Substitutions in an antibody Fv modelled against a Tetragenococcus DUF4365 protein

The starting design is an antibody Fv whose heavy chain (HC) and light chain (LC) loops sit against the strands and adjoining loops of a DUF4365 domain-containing protein from Tetragenococcus. All structures and outcomes described here are computed predictions, and none comes from an experiment.

Target sequence: MLTTSIISVQIRKVFYPFIIAKAKDGHYLYLSLTSKERKDSVFWEVMLRISEANLWLPLDKNTYQLLESDWLSV

Starting design: VH: QITLKESGPTLVKPTQTLTLTCTFSGFSVSSPFLGASWIRQPPGKALEWLASILGSDIKGYNPSLKSRLTVTKDTSKNQVVLTMTNMDPVDTATYYCARFDVLAYDYWGQGTLVTVSS VL: DIQMTQSPSSLSTSVGDRVTITCRASQDISNYLAWYQQKPGKAPKLLIYDATTLQSGVASRFSGSGSGTDFTFTISSLQPEDVATYFCQQSYNLPFTFGQGTKLEIK

Numbering is sequential along each chain. Binder residues are marked HC or LC, and unmarked residues belong to the target.

HC Pro32 pairs its backbone with that of target Tyr30 and rests on Tyr64, while HC Phe33 lies against His27 and Leu29. In CDR-H2, HC Leu54 contacts Phe18 and Tyr30, HC Ser56 meets Ser32, and HC Ile58 covers Pro17, Phe18 and Leu33. In CDR-H3, HC Phe100 touches Tyr30, and HC Val102 touches Ile20 and Tyr28. LC Tyr32 and LC Ser91 engage Lys13, while LC Leu94 and LC Phe96 gather around Phe15.

Each design is made from, and compared with, the baseline, meaning the best design so far.

Design 1. HC Phe33Gln + HC Gly60Ser ranks about level with the baseline and is not kept. The glutamine retains target Leu29 and trades His27 for Tyr64, while the serine packs against Pro17 and Phe18, which glycine only grazes. The backbone hydrogen bond from HC Pro32 to Tyr30 disappears, so gains and losses may cancel.

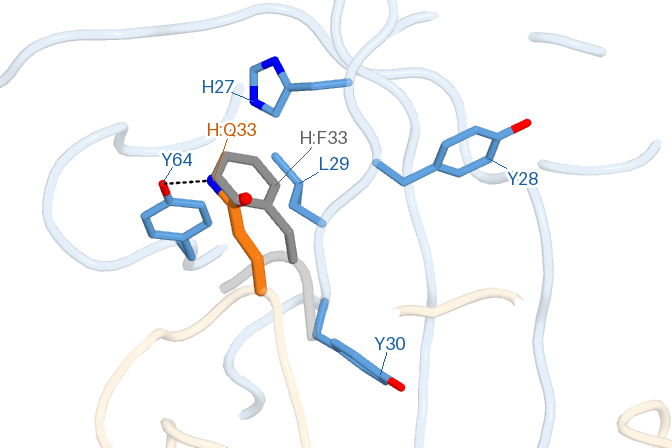
HC Phe33Gln, with the old side chain in gray, the new one in orange, and target residues including His27, Leu29 and Tyr64 in blue. Here and below, any dashes link polar atoms that lie close in one sampled model; the text counts only contacts that most of the models share.

Design 2. LC Ser91Thr leaves predicted binding essentially unchanged. Threonine preserves the backbone hydrogen bond to target Lys13 and also bonds to it through the side chain. Both residues offer a small hydroxyl group, which may explain their equivalence. Serine stays.

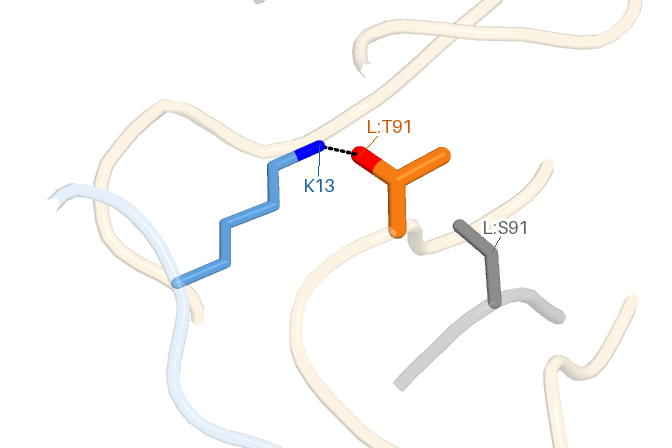
LC Ser91Thr beside target Lys13.

Design 3. LC Leu94Phe is predicted to weaken binding. Leucine fits against target Phe15 and Phe18, whereas the variant cannot be placed reliably. A larger, rigid ring may crowd these aromatics, although there are no dependable contacts to confirm it.

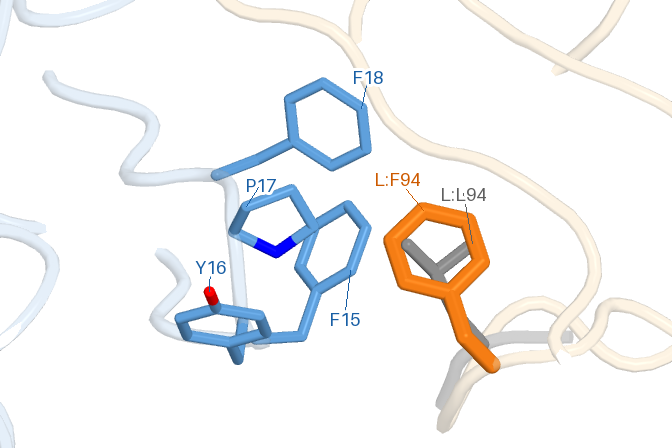
LC Leu94Phe overlaid on the baseline pose, near target Phe15, Tyr16, Pro17 and Phe18.

Design 4. HC Gly60Pro ranks lower than the baseline. Glycine lies at the edge of target Pro17 and Phe18, and the variant's binding geometry is uncertain. Proline restricts the backbone and removes an amide hydrogen, so it may distort this end of CDR-H2.

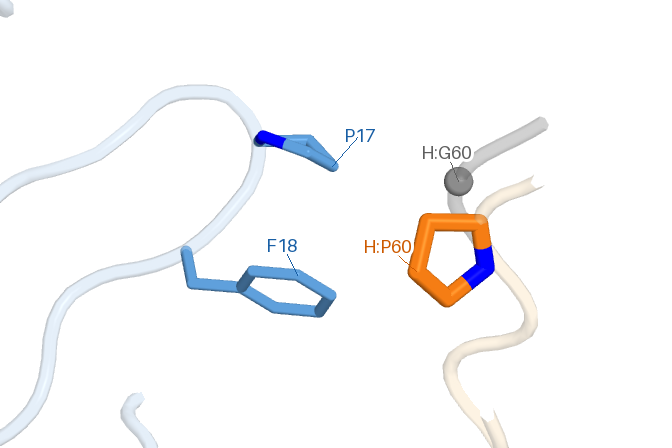
HC Gly60Pro near target Pro17 and Phe18.

Design 5. HC Phe100Ile is inferior by the score. The original ring rests on target Tyr30, and no trustworthy arrangement emerges for the variant. A shorter, branched side chain may replace that flat surface poorly or alter the shape of CDR-H3.

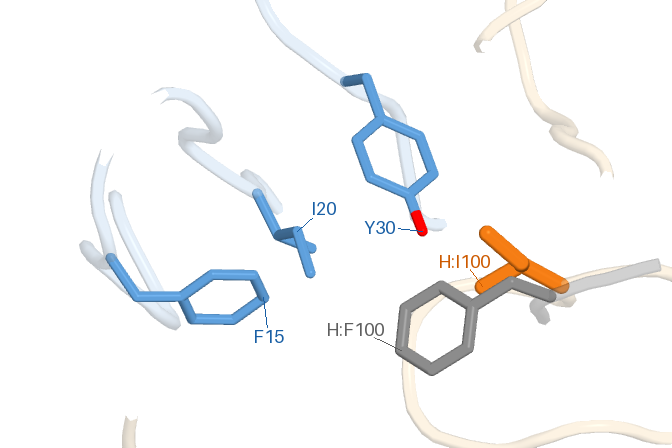
HC Phe100Ile with target Phe15, Ile20 and Tyr30.

Design 6. HC Phe33Glu + HC Gly35Leu ranks far higher and becomes the baseline. The glutamate gives up packing against target His27 and Leu29 and only skims the surface. The leucine reaches Phe15, Phe18 and Tyr30, where glycine merely brushes Tyr30. The LC Tyr92 backbone gains a hydrogen bond to Lys13, and HC Phe100 loses its packing against Tyr30. Filling a hydrophobic gap among the aromatic rings is a plausible explanation, but neither substitution is tested alone.

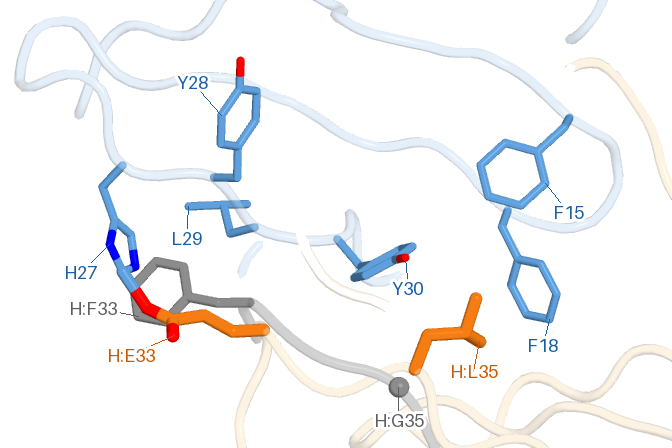
HC Phe33Glu + HC Gly35Leu among target Phe15, Phe18, His27, Leu29 and Tyr30.

Design 7. With HC Ser56Gly, predicted binding is weaker. Serine sits against target Ser32, while glycine makes no lasting contact. The cost probably reflects this lost packing, perhaps together with greater flexibility in the loop.

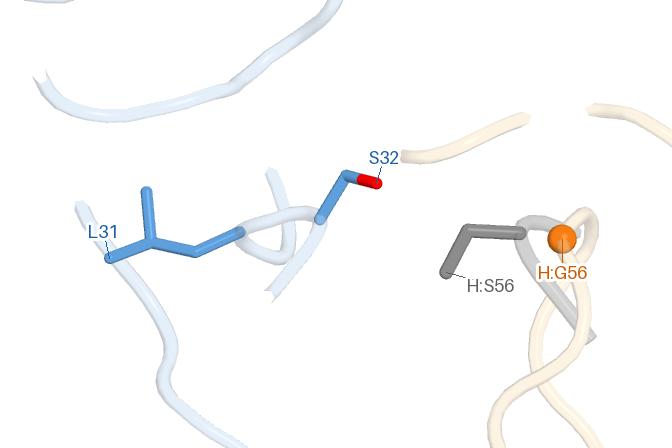
HC Ser56Gly beside target Leu31 and Ser32.

Design 8. HC Leu103Phe is predicted to strengthen binding and is carried forward. Leucine contacts target Arg12 and Lys13, whereas phenylalanine contacts Arg12 and Tyr28. The hydrogen bond from LC Tyr92 to Lys13 is lost. Reaching the Tyr28 ring may help in this particular baseline, though the contacts do not settle the cause.

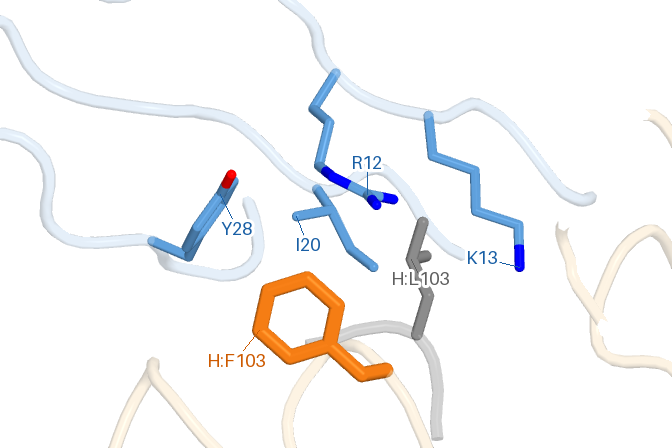
HC Leu103Phe with target Arg12, Lys13, Ile20 and Tyr28.

Design 9. HC Pro32Trp ranks lower. Tryptophan keeps the backbone pairing with target Tyr30 and the contact with Tyr64, and extends to Ser32. LC Tyr32 gains a hydrogen bond to the Arg12 backbone, but HC Ser56 loses its own contact with Ser32. That displacement, or the loss of proline's rigidity, may outweigh the additions.

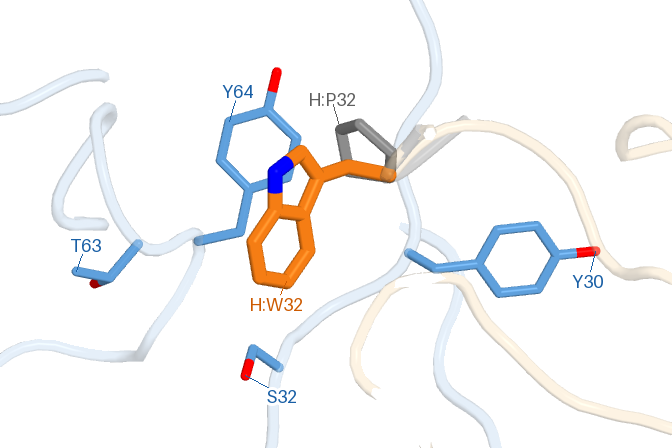
HC Pro32Trp near target Tyr30, Ser32, Thr63 and Tyr64.

Design 10. LC Tyr32Asn is comparable by the score, and the baseline stands. Tyrosine lies along target Lys13, while asparagine forms a hydrogen bond to it. Lysine offers both a hydrocarbon stem and a polar tip, so one kind of contact may compensate for the other.

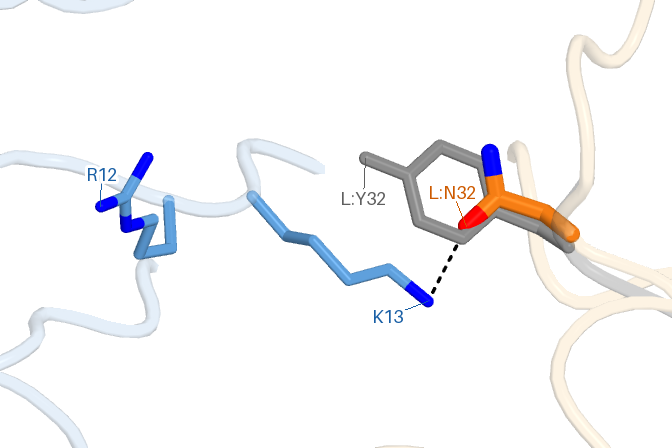
LC Tyr32Asn beside target Arg12 and Lys13.

Design 11. LC Leu94Lys is predicted to weaken binding greatly. Lysine leaves target Phe15 and Phe18 for Tyr16. HC Leu35 and HC Phe100 pick up Phe15, and LC Phe96 picks up Phe18. However, HC Ile58 loses Pro17, HC Phe103 loses Tyr28, and LC Ser91 loses its backbone bond to Lys13. This broad rearrangement suggests that the aromatic patch accommodates a charge poorly.

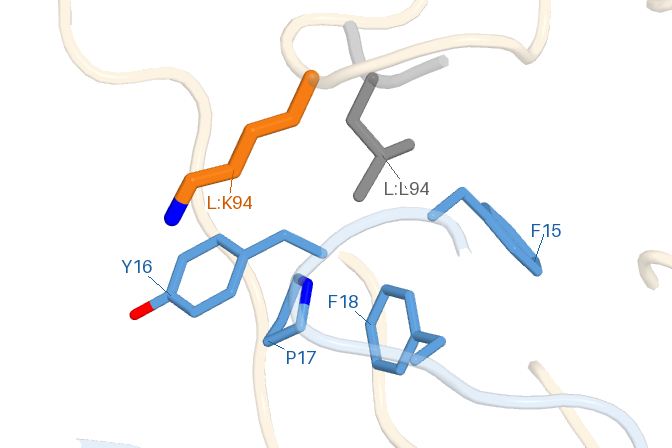
LC Leu94Lys with target Phe15, Tyr16, Pro17 and Phe18.

Design 12. HC Ser52Trp is far inferior by the score. Serine touches target Phe18, and tryptophan covers Pro17 as well. LC Leu94 also gains Pro17, but HC Ile58 loses both Pro17 and Phe18, and the HC Asp101 backbone no longer bonds to Tyr30. The bulky indole appears to make its contacts at a neighbour's expense.

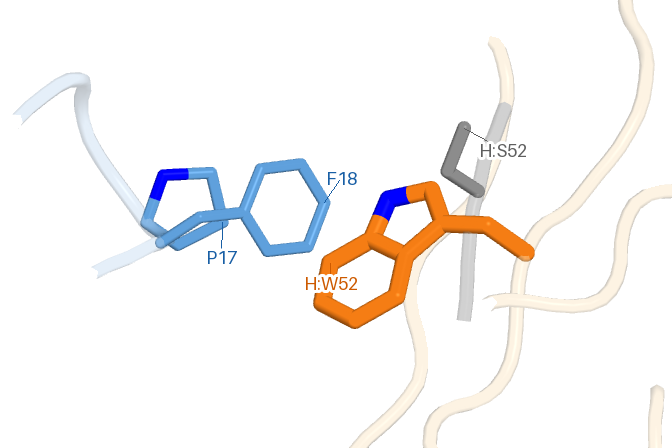
HC Ser52Trp beside target Pro17 and Phe18.

Design 13. For HC Leu35Ile + HC Ser52Glu, predicted binding is much weaker. In the baseline, both positions touch target Phe18 and the leucine also meets Tyr30. The variant has no reliable placement. Burying a carboxylate beside Phe18 could be costly, as could branching closer to the backbone at HC position 35, and the effects cannot be separated.

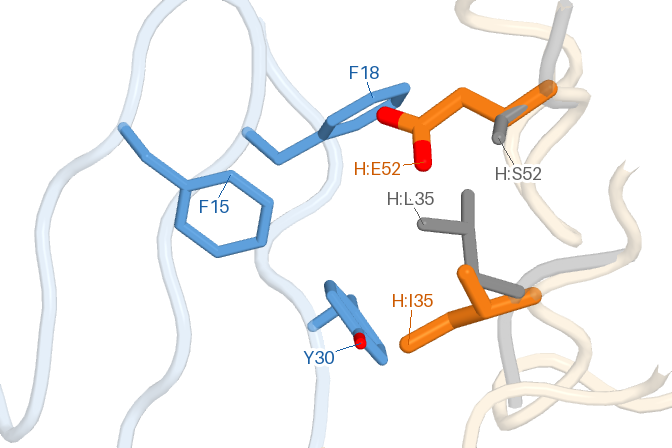
HC Leu35Ile + HC Ser52Glu overlaid on the baseline pose, with target Phe15, Phe18 and Tyr30.

Design 14. HC Val102Phe is superior by the score and becomes the baseline. The ring keeps valine's contacts with target Ile20, Tyr28 and Tyr30 and adds Leu29. HC Leu35 regains Phe15, and the backbone hydrogen bond to Tyr30 passes from HC Asp101 to HC Phe100. The larger nonpolar side chain probably covers this face of the strands more fully.

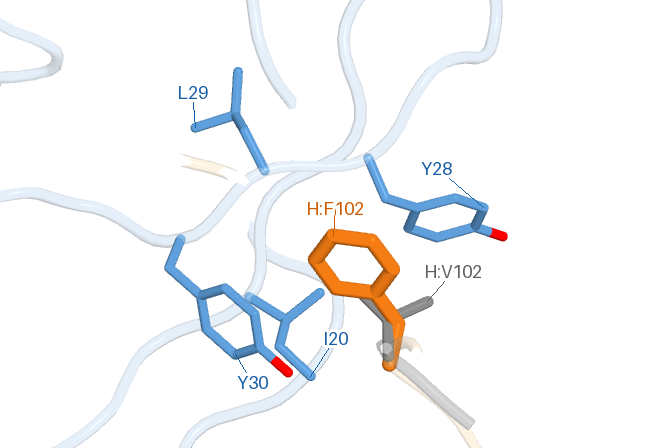
HC Val102Phe against target Ile20, Tyr28, Leu29 and Tyr30.

Design 15. HC Ile58Gln + LC Phe96Ile ranks lower. HC Ile58 spans target Pro17, Phe18, Ser32, Leu33 and Arg38. Glutamine packs only against Leu33 and Arg38, while hydrogen bonding to the backbones of Pro17 and Leu33. The LC substitution loses steady contact with Phe15, as does HC Leu35. The polar bonds seem not to repay the lost packing, though either substitution could be responsible.

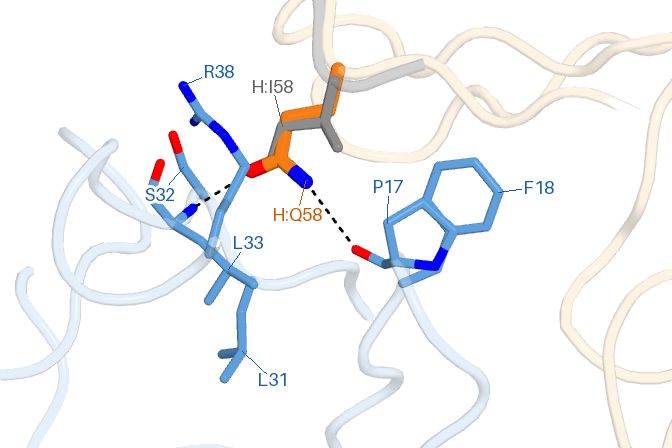
HC Ile58Gln among target Pro17, Phe18, Ser32, Leu33 and Arg38.

Design 16. HC Ser52Arg + LC Tyr32Phe ranks far lower. The original residues contact target Phe18 and Lys13, respectively, and the variant's position is too uncertain to assign contacts. Arginine is the likelier cause, since designs 12 and 13 also enlarge HC Ser52 and design 10 tolerates a change at LC Tyr32. This remains an inference.

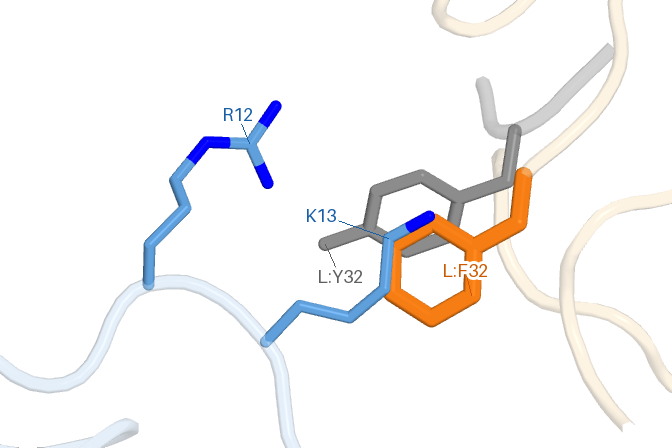
LC Tyr32Phe near target Arg12 and Lys13.

Design 17. HC Phe103Glu makes little difference to predicted binding and is not adopted. Phenylalanine rests on target Tyr28, which glutamate scarcely reaches. The contacts do not readily explain this tolerance after design 8. Possibly the ring matters less once HC Phe102 lies over Tyr28.

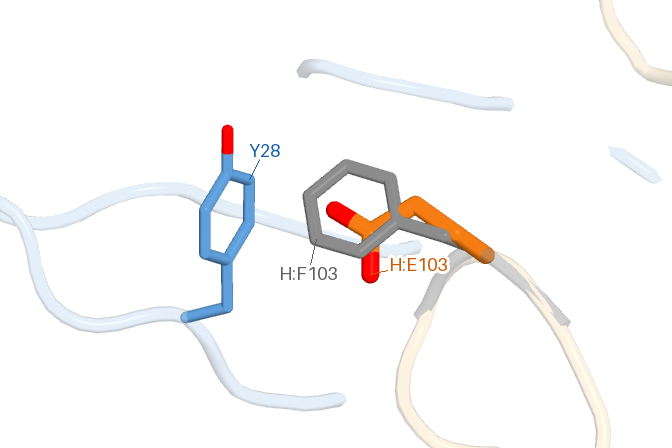
HC Phe103Glu beside target Tyr28.

Design 18. HC Phe102Tyr + LC Leu94His is predicted to weaken binding. Both retain their predecessors' packing partners. The tyrosine adds hydrogen bonds to target Arg12 and the Tyr28 backbone, and the histidine bonds to the Tyr16 backbone. LC Tyr32 also bonds to the Arg12 backbone, and LC Asp50 forms a salt bridge with Arg12. Meanwhile, HC Pro32 loses its pairing with Tyr30, and HC Ser56 loses Ser32. These losses, along with the cost of stripping water from polar groups, may outweigh the new bonds.

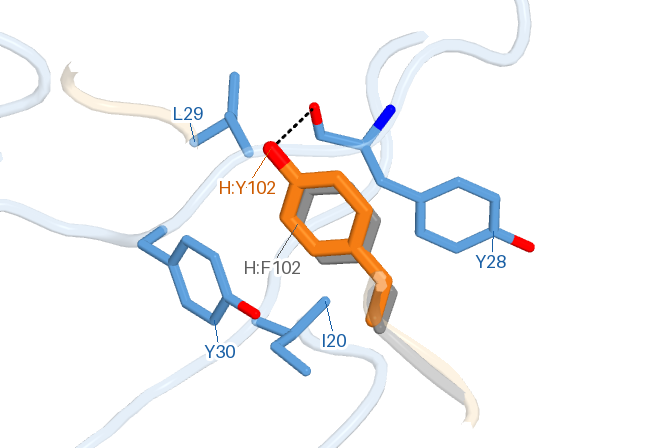
HC Phe102Tyr with target Ile20, Tyr28, Leu29 and Tyr30.

The best design overall is design 14, which carries HC Phe33Glu + HC Gly35Leu + HC Val102Phe + HC Leu103Phe and an unchanged LC. It ranks far higher than the starting design, and its interface is predicted with confidence.

Final design: VH: QITLKESGPTLVKPTQTLTLTCTFSGFSVSSPELLASWIRQPPGKALEWLASILGSDIKGYNPSLKSRLTVTKDTSKNQVVLTMTNMDPVDTATYYCARFDFFAYDYWGQGTLVTVSS VL: DIQMTQSPSSLSTSVGDRVTITCRASQDISNYLAWYQQKPGKAPKLLIYDATTLQSGVASRFSGSGSGTDFTFTISSLQPEDVATYFCQQSYNLPFTFGQGTKLEIK

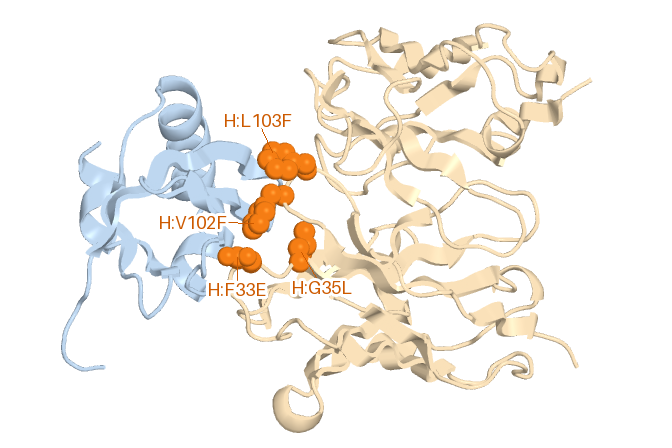
The final complex, with the target in pale blue, the binder in pale orange, and side chains that differ from the start as orange spheres.

The predictions favor closely fitted nonpolar side chains over target Phe15, Phe18 and Tyr30, supplied by HC Leu35, HC Leu54, HC Ile58, LC Leu94 and LC Phe96. They also favor phenylalanine at HC position 102, across Ile20 and the strand from Tyr28 to Tyr30. The backbones of HC Pro32 and HC Phe100 hydrogen bond to Tyr30, and both residues are preferred to the replacements tried. Serine suits HC positions 52 and 56, beside Phe18 and Ser32.

The margins appear more permissive. HC positions 33 and 103 can carry glutamate in the backgrounds tested, and LC positions 32 and 91 accept small polar residues near Lys13. The changes to avoid are bulk or charge at HC position 52, a larger ring or a charge at LC position 94, and proline at HC position 60. Added hydrogen bonds bring no predicted advantage here when they come at the expense of hydrophobic packing or the backbone pairing with Tyr30.